Editing a nanobody against CheD

The target was the chemoreceptor glutamine deamidase CheD from Bacillaceae.

Target sequence: MKTLIVGISDLAVGKDETVLQTNGLGSCIGIILYDKTTKIGGLLHILLPQCTKENEENKAKYADTGIPLLLDTMNLLGANKSRLKAAIYGGADMFQNLSRSSLLSIGSRNIAITKKILNENNIPIINSNVGGHKGRTIIFDCNTGKVNIKTLGESVTNFTF

Starting nanobody, numbered sequentially: QVQLQESGGGLVQAGGSLRLSCAKSGRIDLIQGMGWFRQAPGKEREFVAAISLSSGKTNYADSVKGRFTILRDKGMNTAYLQMNSLEPEDTAVYYCAALPGGSVRGKGYVFWGQGTQVTVSS

Predicted structure:
Amino acid sequence: MKTLIVGISDLAVGKDETVLQTNGLGSCIGIILYDKTTKIGGLLHILLPQCTKENEENKAKYADTGIPLLLDTMNLLGANKSRLKAAIYGGADMFQNLSRSSLLSIGSRNIAITKKILNENNIPIINSNVGGHKGRTIIFDCNTGKVNIKTLGESVTNFTF
Amino acid sequence: QVQLQESGGGLVQAGGSLRLSCAKSGRIDLIQGMGWFRQAPGKEREFVAAISLSSGKTNYADSVKGRFTILRDKGMNTAYLQMNSLEPEDTAVYYCAALPGGSVRGKGYVFWGQGTQVTVSS
Repeated sequence: MKTLIVGISDLAVGKDETVLQTNGLGSCIGIILYDKTTKIGGLLHILLPQCTKENEENKAKYADTGIPLLLDTMNLLGANKSRLKAAIYGGADMFQNLSRSSLLSIGSRNIAITKKILNENNIPIINSNVGGHKGRTIIFDCNTGKVNIKTLGESVTNFTF
Repeated sequence: QVQLQESGGGLVQAGGSLRLSCAKSGRIDLIQGMGWFRQAPGKEREFVAAISLSSGKTNYADSVKGRFTILRDKGMNTAYLQMNSLEPEDTAVYYCAALPGGSVRGKGYVFWGQGTQVTVSS
């Protein structure tokens, strides 16, 4: 078993006996893309919804640059875009701002744009655990298609692709 | 569409040095890191070294720390592995890898070169 830790503003692609893990999803989004036929999976940990700089070197930091990066990378590694399905997690509002609604939070904006970009690319989101006020850790097994979702202070839940 | 070509392998006596090169072409815009892996006969492919293309941060396997150095040349789309103080146990096919992520520790599903043989004689 090989476990790859995907840090903030980063991504990894795995296949077969590879486990992809990302920790500390507060307002960030963890995005899993999976081609069940090839057992190729990708995990992206975005920080912010949109890139505003033309010369940004770290495309994985933003939903609008990171999701196309993950898609193109997985395709060149042998995944088929038409078979990809998504699962998304995170986007919590870690602090209550009494002067603003939760729809203005970074977490809420990350959720909205992630869904928009996946829909524009015709990738169905078949599981989501987003919003709320608690951090999450995601552990994805490319071989089985199983996702374990660890939410701070709650029992572990799971989903299988 | 991501193509990797290794060069610089060969036969060297123990204690000697070699410098491996890896040129990348095609969709290099997808690549966030570069790495070197090796496979000795009858063994699994193992991680040797990696470098992030955005930060320049490096990682090394314990077995090569202090002897091997990974370098990059941004302008030439080339990564290098400088191998000093070579030992017979370093004998392997060395593979260049282009990495989707910049901070991947160990092996992921990545773009591979075809490999170059390094043989260290006693």

No experiment stands behind these structures or binding outcomes; all are computed predictions.

1. The first trial put tyrosine in place of Phe111, a CDR3 residue that rested against the target's helical Thr73, Leu76 and Leu77. Modeling suggested that the binder lost much of its affinity, and the edit was dropped. No reliable bound arrangement emerged, perhaps because the added hydroxyl was costly to bury in this largely nonpolar patch.

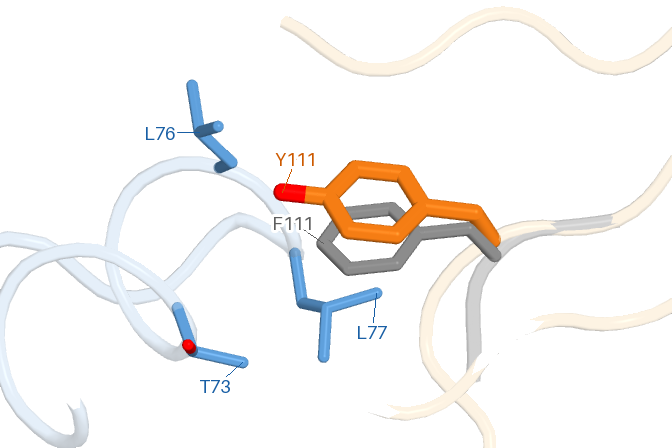
Tyrosine (orange) in place of Phe111 (gray), overlaid on the parent pose, with target Thr73, Leu76 and Leu77 (blue). In every panel, a dashed line is a polar contact in that particular model; the description keeps to bonds found in a majority of the models.

2. This trial combined phenylalanine in place of Pro100, serine in place of Gly106 and proline in place of Tyr109. Pro100 had touched target Val13 and Thr73, and Gly106 had grazed Leu4. Tyr109 had paired backbones with target Val13 amid contacts including Ile40 and Leu77. The prediction: a worse binder, which was set aside. It docked differently, with Pro109 against target Leu11 and Thr73 and neither Phe100 nor Ser106 steadily engaged. Proline lacks an amide hydrogen and may have disrupted the backbone pairing, though no edit was isolated.

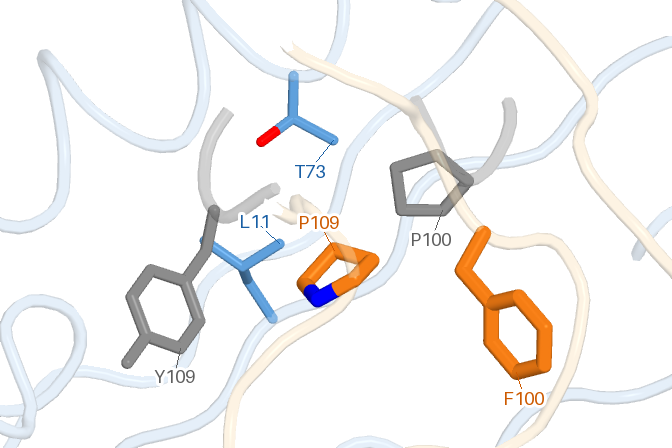
Proline in place of Tyr109 and phenylalanine in place of Pro100, with target Leu11 and Thr73 and the parent overlaid on the new pose.

3. Next came serine in place of Gly101, arginine in place of Gly102 and glutamate in place of Lys107. Gly101 had brushed target Asp10 and Leu11, the Gly102 backbone had hydrogen-bonded to Asp10, and Lys107 had sat near target Lys2. Against the parent sequence, the predicted advantage went to the variant, and all three edits were kept. Ser101 and the Arg102 backbone bonded to target Asp10, while binder Ser103 stopped doing so. Arg102 also bonded to the backbone of target Ile8 and Ser9 and touched Asn58. The new bonds and relief of lysine-lysine repulsion may both have helped.

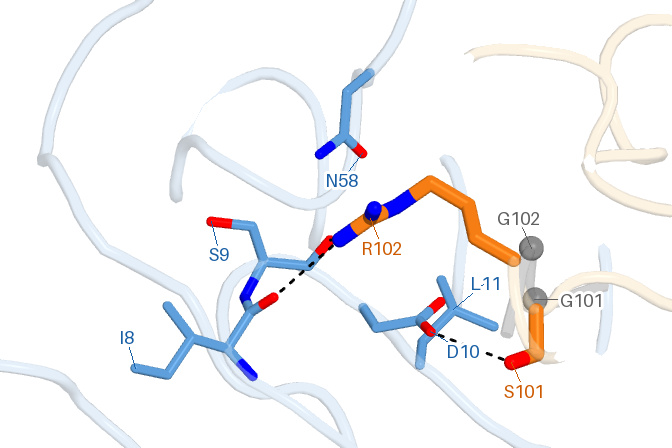
Arginine in place of Gly102 and serine in place of Gly101, with target Ile8, Ser9, Asp10 and Asn58.

4. The edits were histidine in place of Pro100, phenylalanine in place of Ser101 and isoleucine in place of Val110. Pro100 had lain against target Leu11 and Thr73, Ser101 had bonded to Asp10, and Val110 had touched target Leu77. The variant fell far short of the parent sequence in predicted binding and was discarded. It could not be placed with confidence; crowding by larger side chains and loss of the serine hydroxyl were plausible causes.

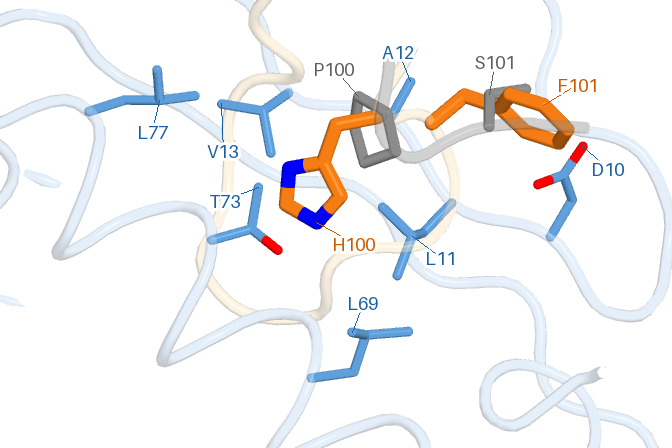
Phenylalanine in place of Ser101 and histidine in place of Pro100, overlaid on the parent pose, with target Asp10, Leu11 and Thr73.

5. This trial put tyrosine in place of Arg27, phenylalanine in place of Gln32 and threonine in place of Ser101. In CDR1, Arg27 had formed a salt bridge with target Asp72 and Gln32 had skimmed Glu57; Ser101 had bonded to target Asp10. Modeling suggested a steep loss of affinity, so the parent sequence stayed. No dependable complex was found. Removing the salt bridge probably contributed, but the other edits could have too.

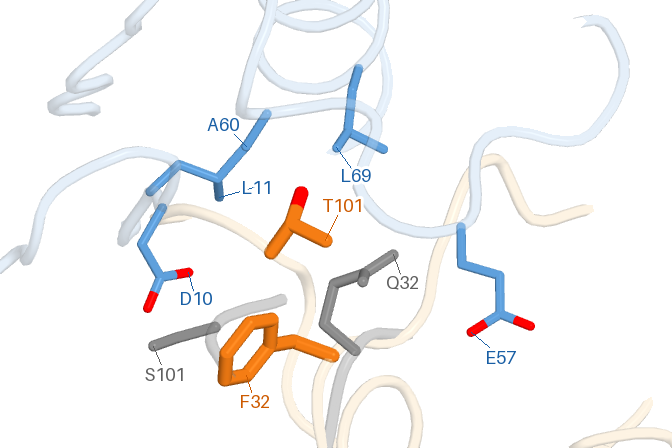
Threonine in place of Ser101 and phenylalanine in place of Gln32, overlaid on the parent pose, with target Asp10, Glu57 and Leu69.

6. Serine went in place of Leu99, a CDR3 residue without lasting target contact. The computed result: a better binder, and the new parent sequence. Ser99 made no lasting contact either, but CDR1 residues Asp29 and Gln32 gained hydrogen bonds to target Lys59, and Leu30 regained contact with target Leu69. The effect was presumably indirect, with a smaller residue letting the loops settle differently.

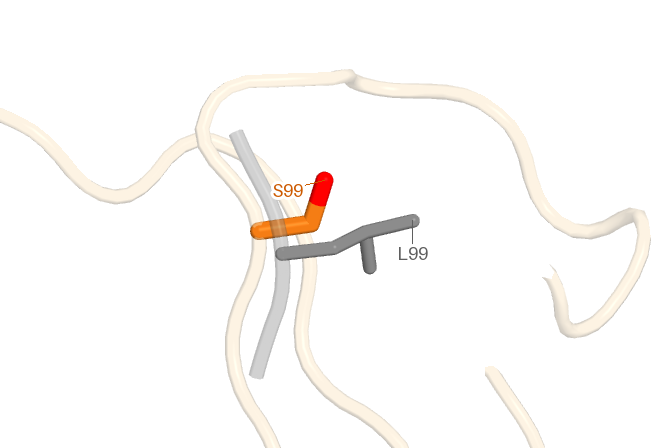
Serine in place of Leu99, with no target residue close enough to draw.

7. Lysine was tried in place of Arg102, which had hydrogen-bonded to target Ile8, Ser9 and Asp10. Against the parent sequence, predicted binding was a tie, and arginine stayed. Lys102 kept the backbone bond to target Asp10 and lay along Ser9, Asp10 and Asn58. A long, positive side chain near the acidic Asp10 seemed to suffice without arginine's extra bonds.

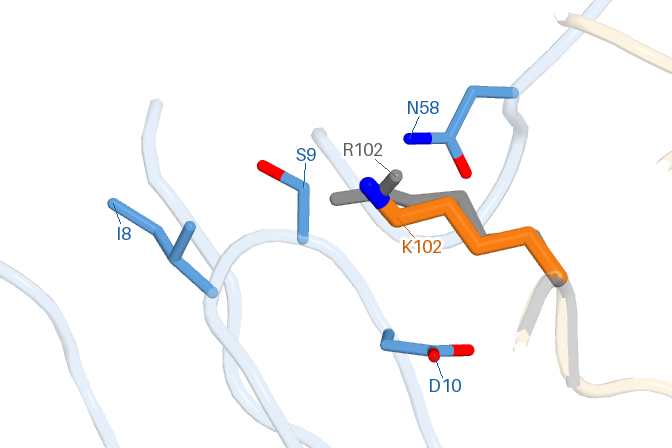
Lysine in place of Arg102, with target Ile8, Ser9, Asp10 and Asn58.

8. This trial joined threonine in place of Leu30, arginine in place of Pro100 and leucine in place of Glu107. Leu30 had nestled against target Leu69, Asp72 and Leu76, and Pro100 against Leu11 and Thr73; Glu107 had grazed target Thr3 and Leu4. The variant was predicted to underperform the parent sequence badly and was dropped. Its placement was uncertain. Polar or charged groups at positions 30 and 100 may have suited their mostly hydrophobic surroundings poorly.

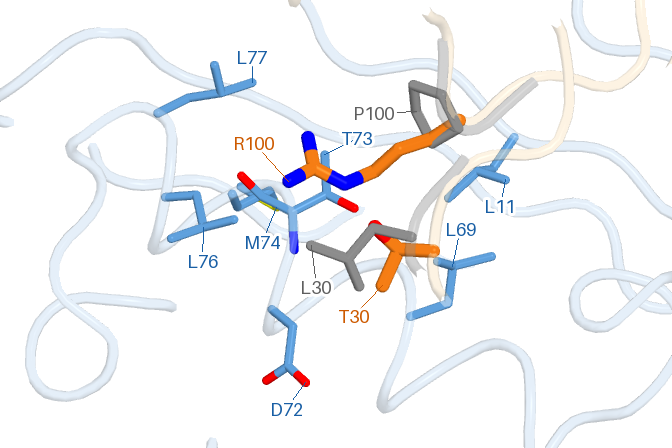
Arginine in place of Pro100 and threonine in place of Leu30, overlaid on the parent pose, with target Leu11, Leu69, Thr73 and Leu76.

9. Asparagine went in place of Gln32, which had bonded to the backbone of target Lys59 and touched Leu69. Modeling suggested that the binder roughly retained its affinity, and the parent sequence was kept. The shorter Asn32 only brushed target Glu57 and Leu69, and binder Asp29 also lost its bond to Lys59. Those hydrogen bonds apparently contributed little.

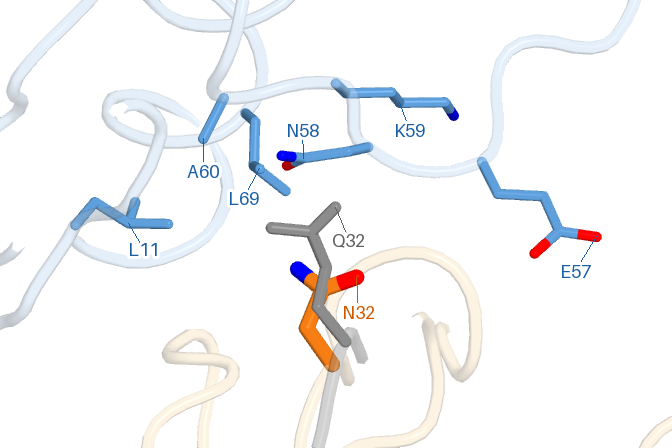
Asparagine in place of Gln32, with target Glu57, Lys59 and Leu69.

10. Tyrosine in place of Arg27 was now tested alone. The arginine had leaned on target Asp72 and Leu76, pairing its charge with Asp72. The prediction: a much worse binder, which was not kept. Tyr27 still touched target Leu76, but the salt bridge was gone, as were the bonds to Lys59. Since trial 9 had tolerated losing the latter, the missing charge pair was the likelier cause.

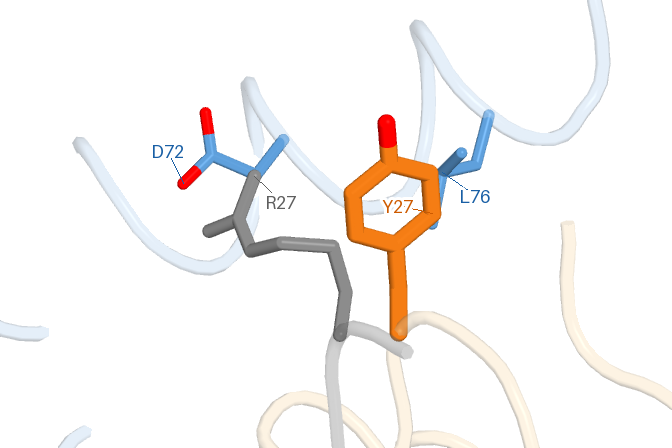
Tyrosine in place of Arg27, with target Asp72 and Leu76.

11. The edits were serine in place of Asp29, arginine in place of Ser54 and valine in place of Arg105. The Asp29 backbone had bonded to target Lys59, Ser54 in CDR2 had touched target Glu57, and Arg105 had bonded to the backbone of target Ile5. In predicted binding, a large advantage went to the parent sequence, which stayed. Arg54 still touched Glu57, but Ser29 and Val105 held no stable contacts, and CDR1 lost its bonds to target Lys59 and the contact between Leu30 and target Leu69. With losses across different loops, no single edit could be blamed.

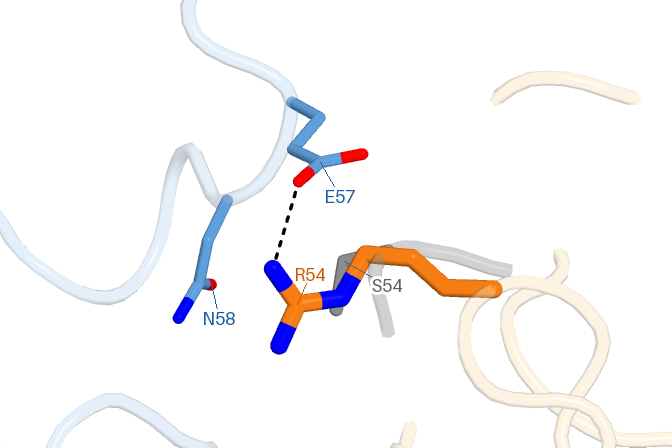
Arginine in place of Ser54, with target Glu57 and Asn58.

12. Phenylalanine was put in place of Arg27, the partner of target Asp72 and Leu76. This binder underperformed the parent sequence in the predictions and was set aside. Phe27 kept only the Leu76 contact, and the bonds to target Lys59 vanished again, although binder Arg102 gained contact with Asn58. As with tyrosine, a neutral ring seemed unable to replace the salt bridge.

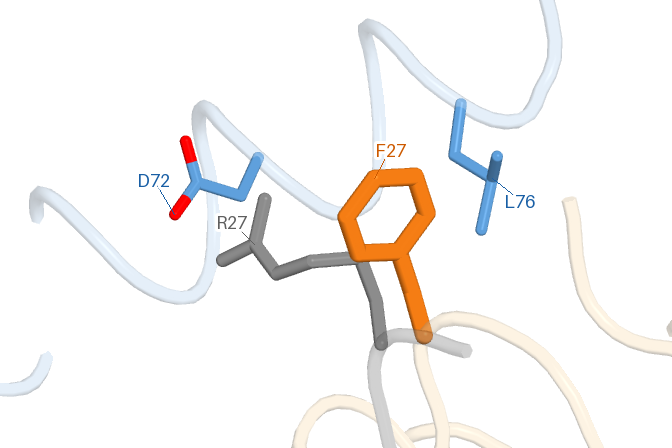
Phenylalanine in place of Arg27, with target Asp72 and Leu76.

13. This trial put tyrosine in place of both Leu30 and Ser54, and lysine in place of Val110. Leu30 had contacted target Leu69, Asp72 and Leu76, while Ser54 and Val110 had met target Glu57 and Leu77, respectively. Modeling suggested a large loss of affinity, and the edits were dropped. No trustworthy binding geometry emerged. A bulky ring against the helix or a charge beside Leu77 could have been responsible.

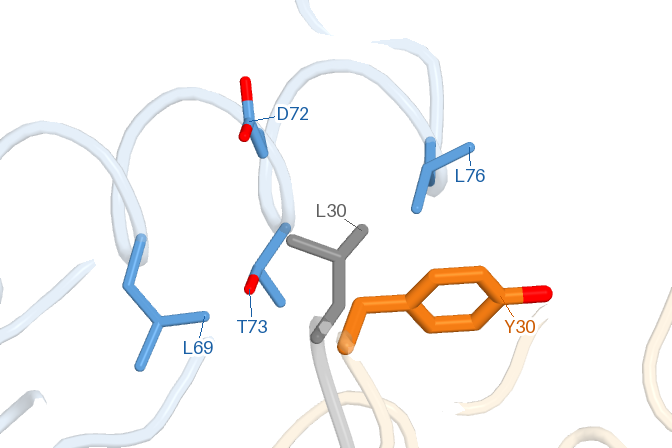
Tyrosine in place of Leu30, with target Leu69, Asp72, Thr73 and Leu76.

14. Glycine went in place of Ser99, which had made no consistent target contact. The modeled outcome: a better binder, which became the parent sequence. Gly99 also stayed unengaged, but Gln32 gained a hydrogen bond to target Asn58, and Pro100 and Arg102 settled against target Leu69 and Ser9, respectively. As in trial 6, less bulk here probably helped nearby residues fit, perhaps aided by glycine's backbone freedom.

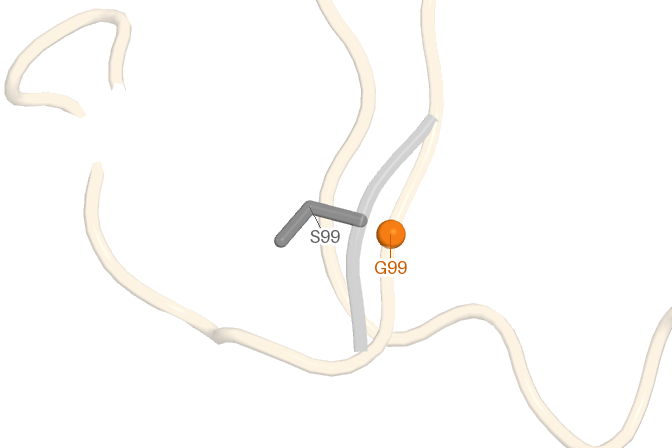
Glycine in place of Ser99, with no target residue close enough to draw.

15. Tyrosine was tried in place of Arg102, which had hydrogen-bonded to target Ile8, Ser9 and Asp10 and rested on the latter two. The variant was predicted to fall far behind the parent sequence and was discarded. Tyr102 found no stable partner. Given that lysine had been tolerated, this site appeared to favor a flexible, positive side chain over a rigid, neutral ring.

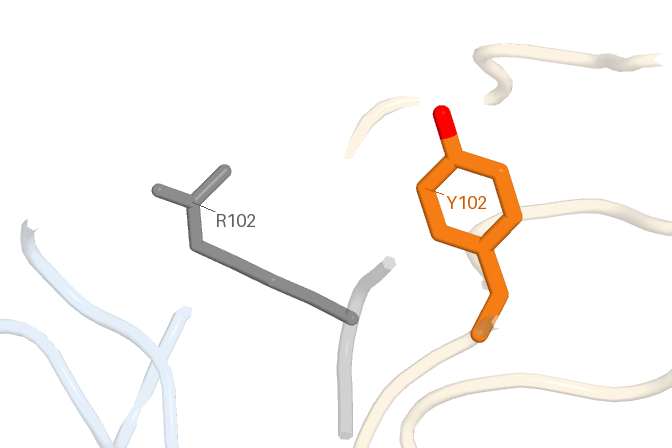
Tyrosine in place of Arg102, with the parent overlaid on the new pose and no target residue close enough to draw.

The best design came from trial 14 and was predicted to bind far better than the starting nanobody, with a confidently modeled interface. It carried glycine in place of Leu99, serine in place of Gly101, arginine in place of Gly102 and glutamate in place of Lys107.

Final sequence: QVQLQESGGGLVQAGGSLRLSCAKSGRIDLIQGMGWFRQAPGKEREFVAAISLSSGKTNYADSVKGRFTILRDKGMNTAYLQMNSLEPEDTAVYYCAAGPSRSVRGEGYVFWGQGTQVTVSS

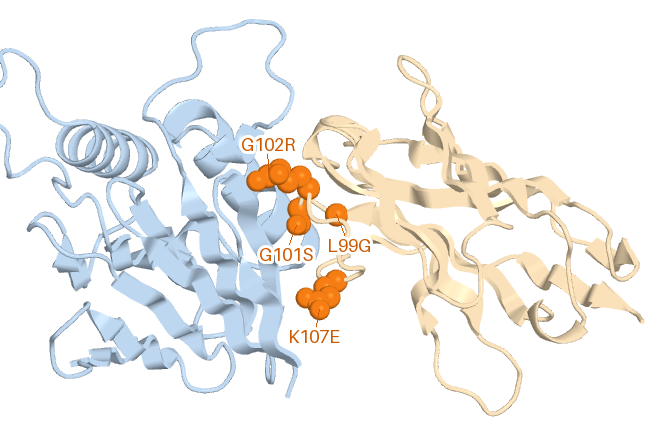
The final complex, with the target pale blue, the binder pale orange and side chains that differ from the start as orange spheres.

The predictions favored a binder that held two parts of CheD. On the target helix spanning Leu69 to Leu77, they favored nonpolar packing by the binder's Leu30, Pro100, Val110 and Phe111, with Arg27 supplying a salt bridge to target Asp72. Of these positions, only 27 and 111 were tested singly. At the target's Ile8 to Asp10 segment, they favored a long, positive side chain at binder position 102, accompanied by a small hydrogen-bonding serine at 101 and glutamate at 107, whose separate contributions remained unknown. Binder position 99 did best with the least bulk, while position 32 accepted either glutamine or asparagine.

The edits to avoid, by these predictions, were aromatic rings at binder positions 27 and 102 and an added hydroxyl at 111. Less certainly, the combined trials argued against extra bulk or charge at positions 30, 100 and 110.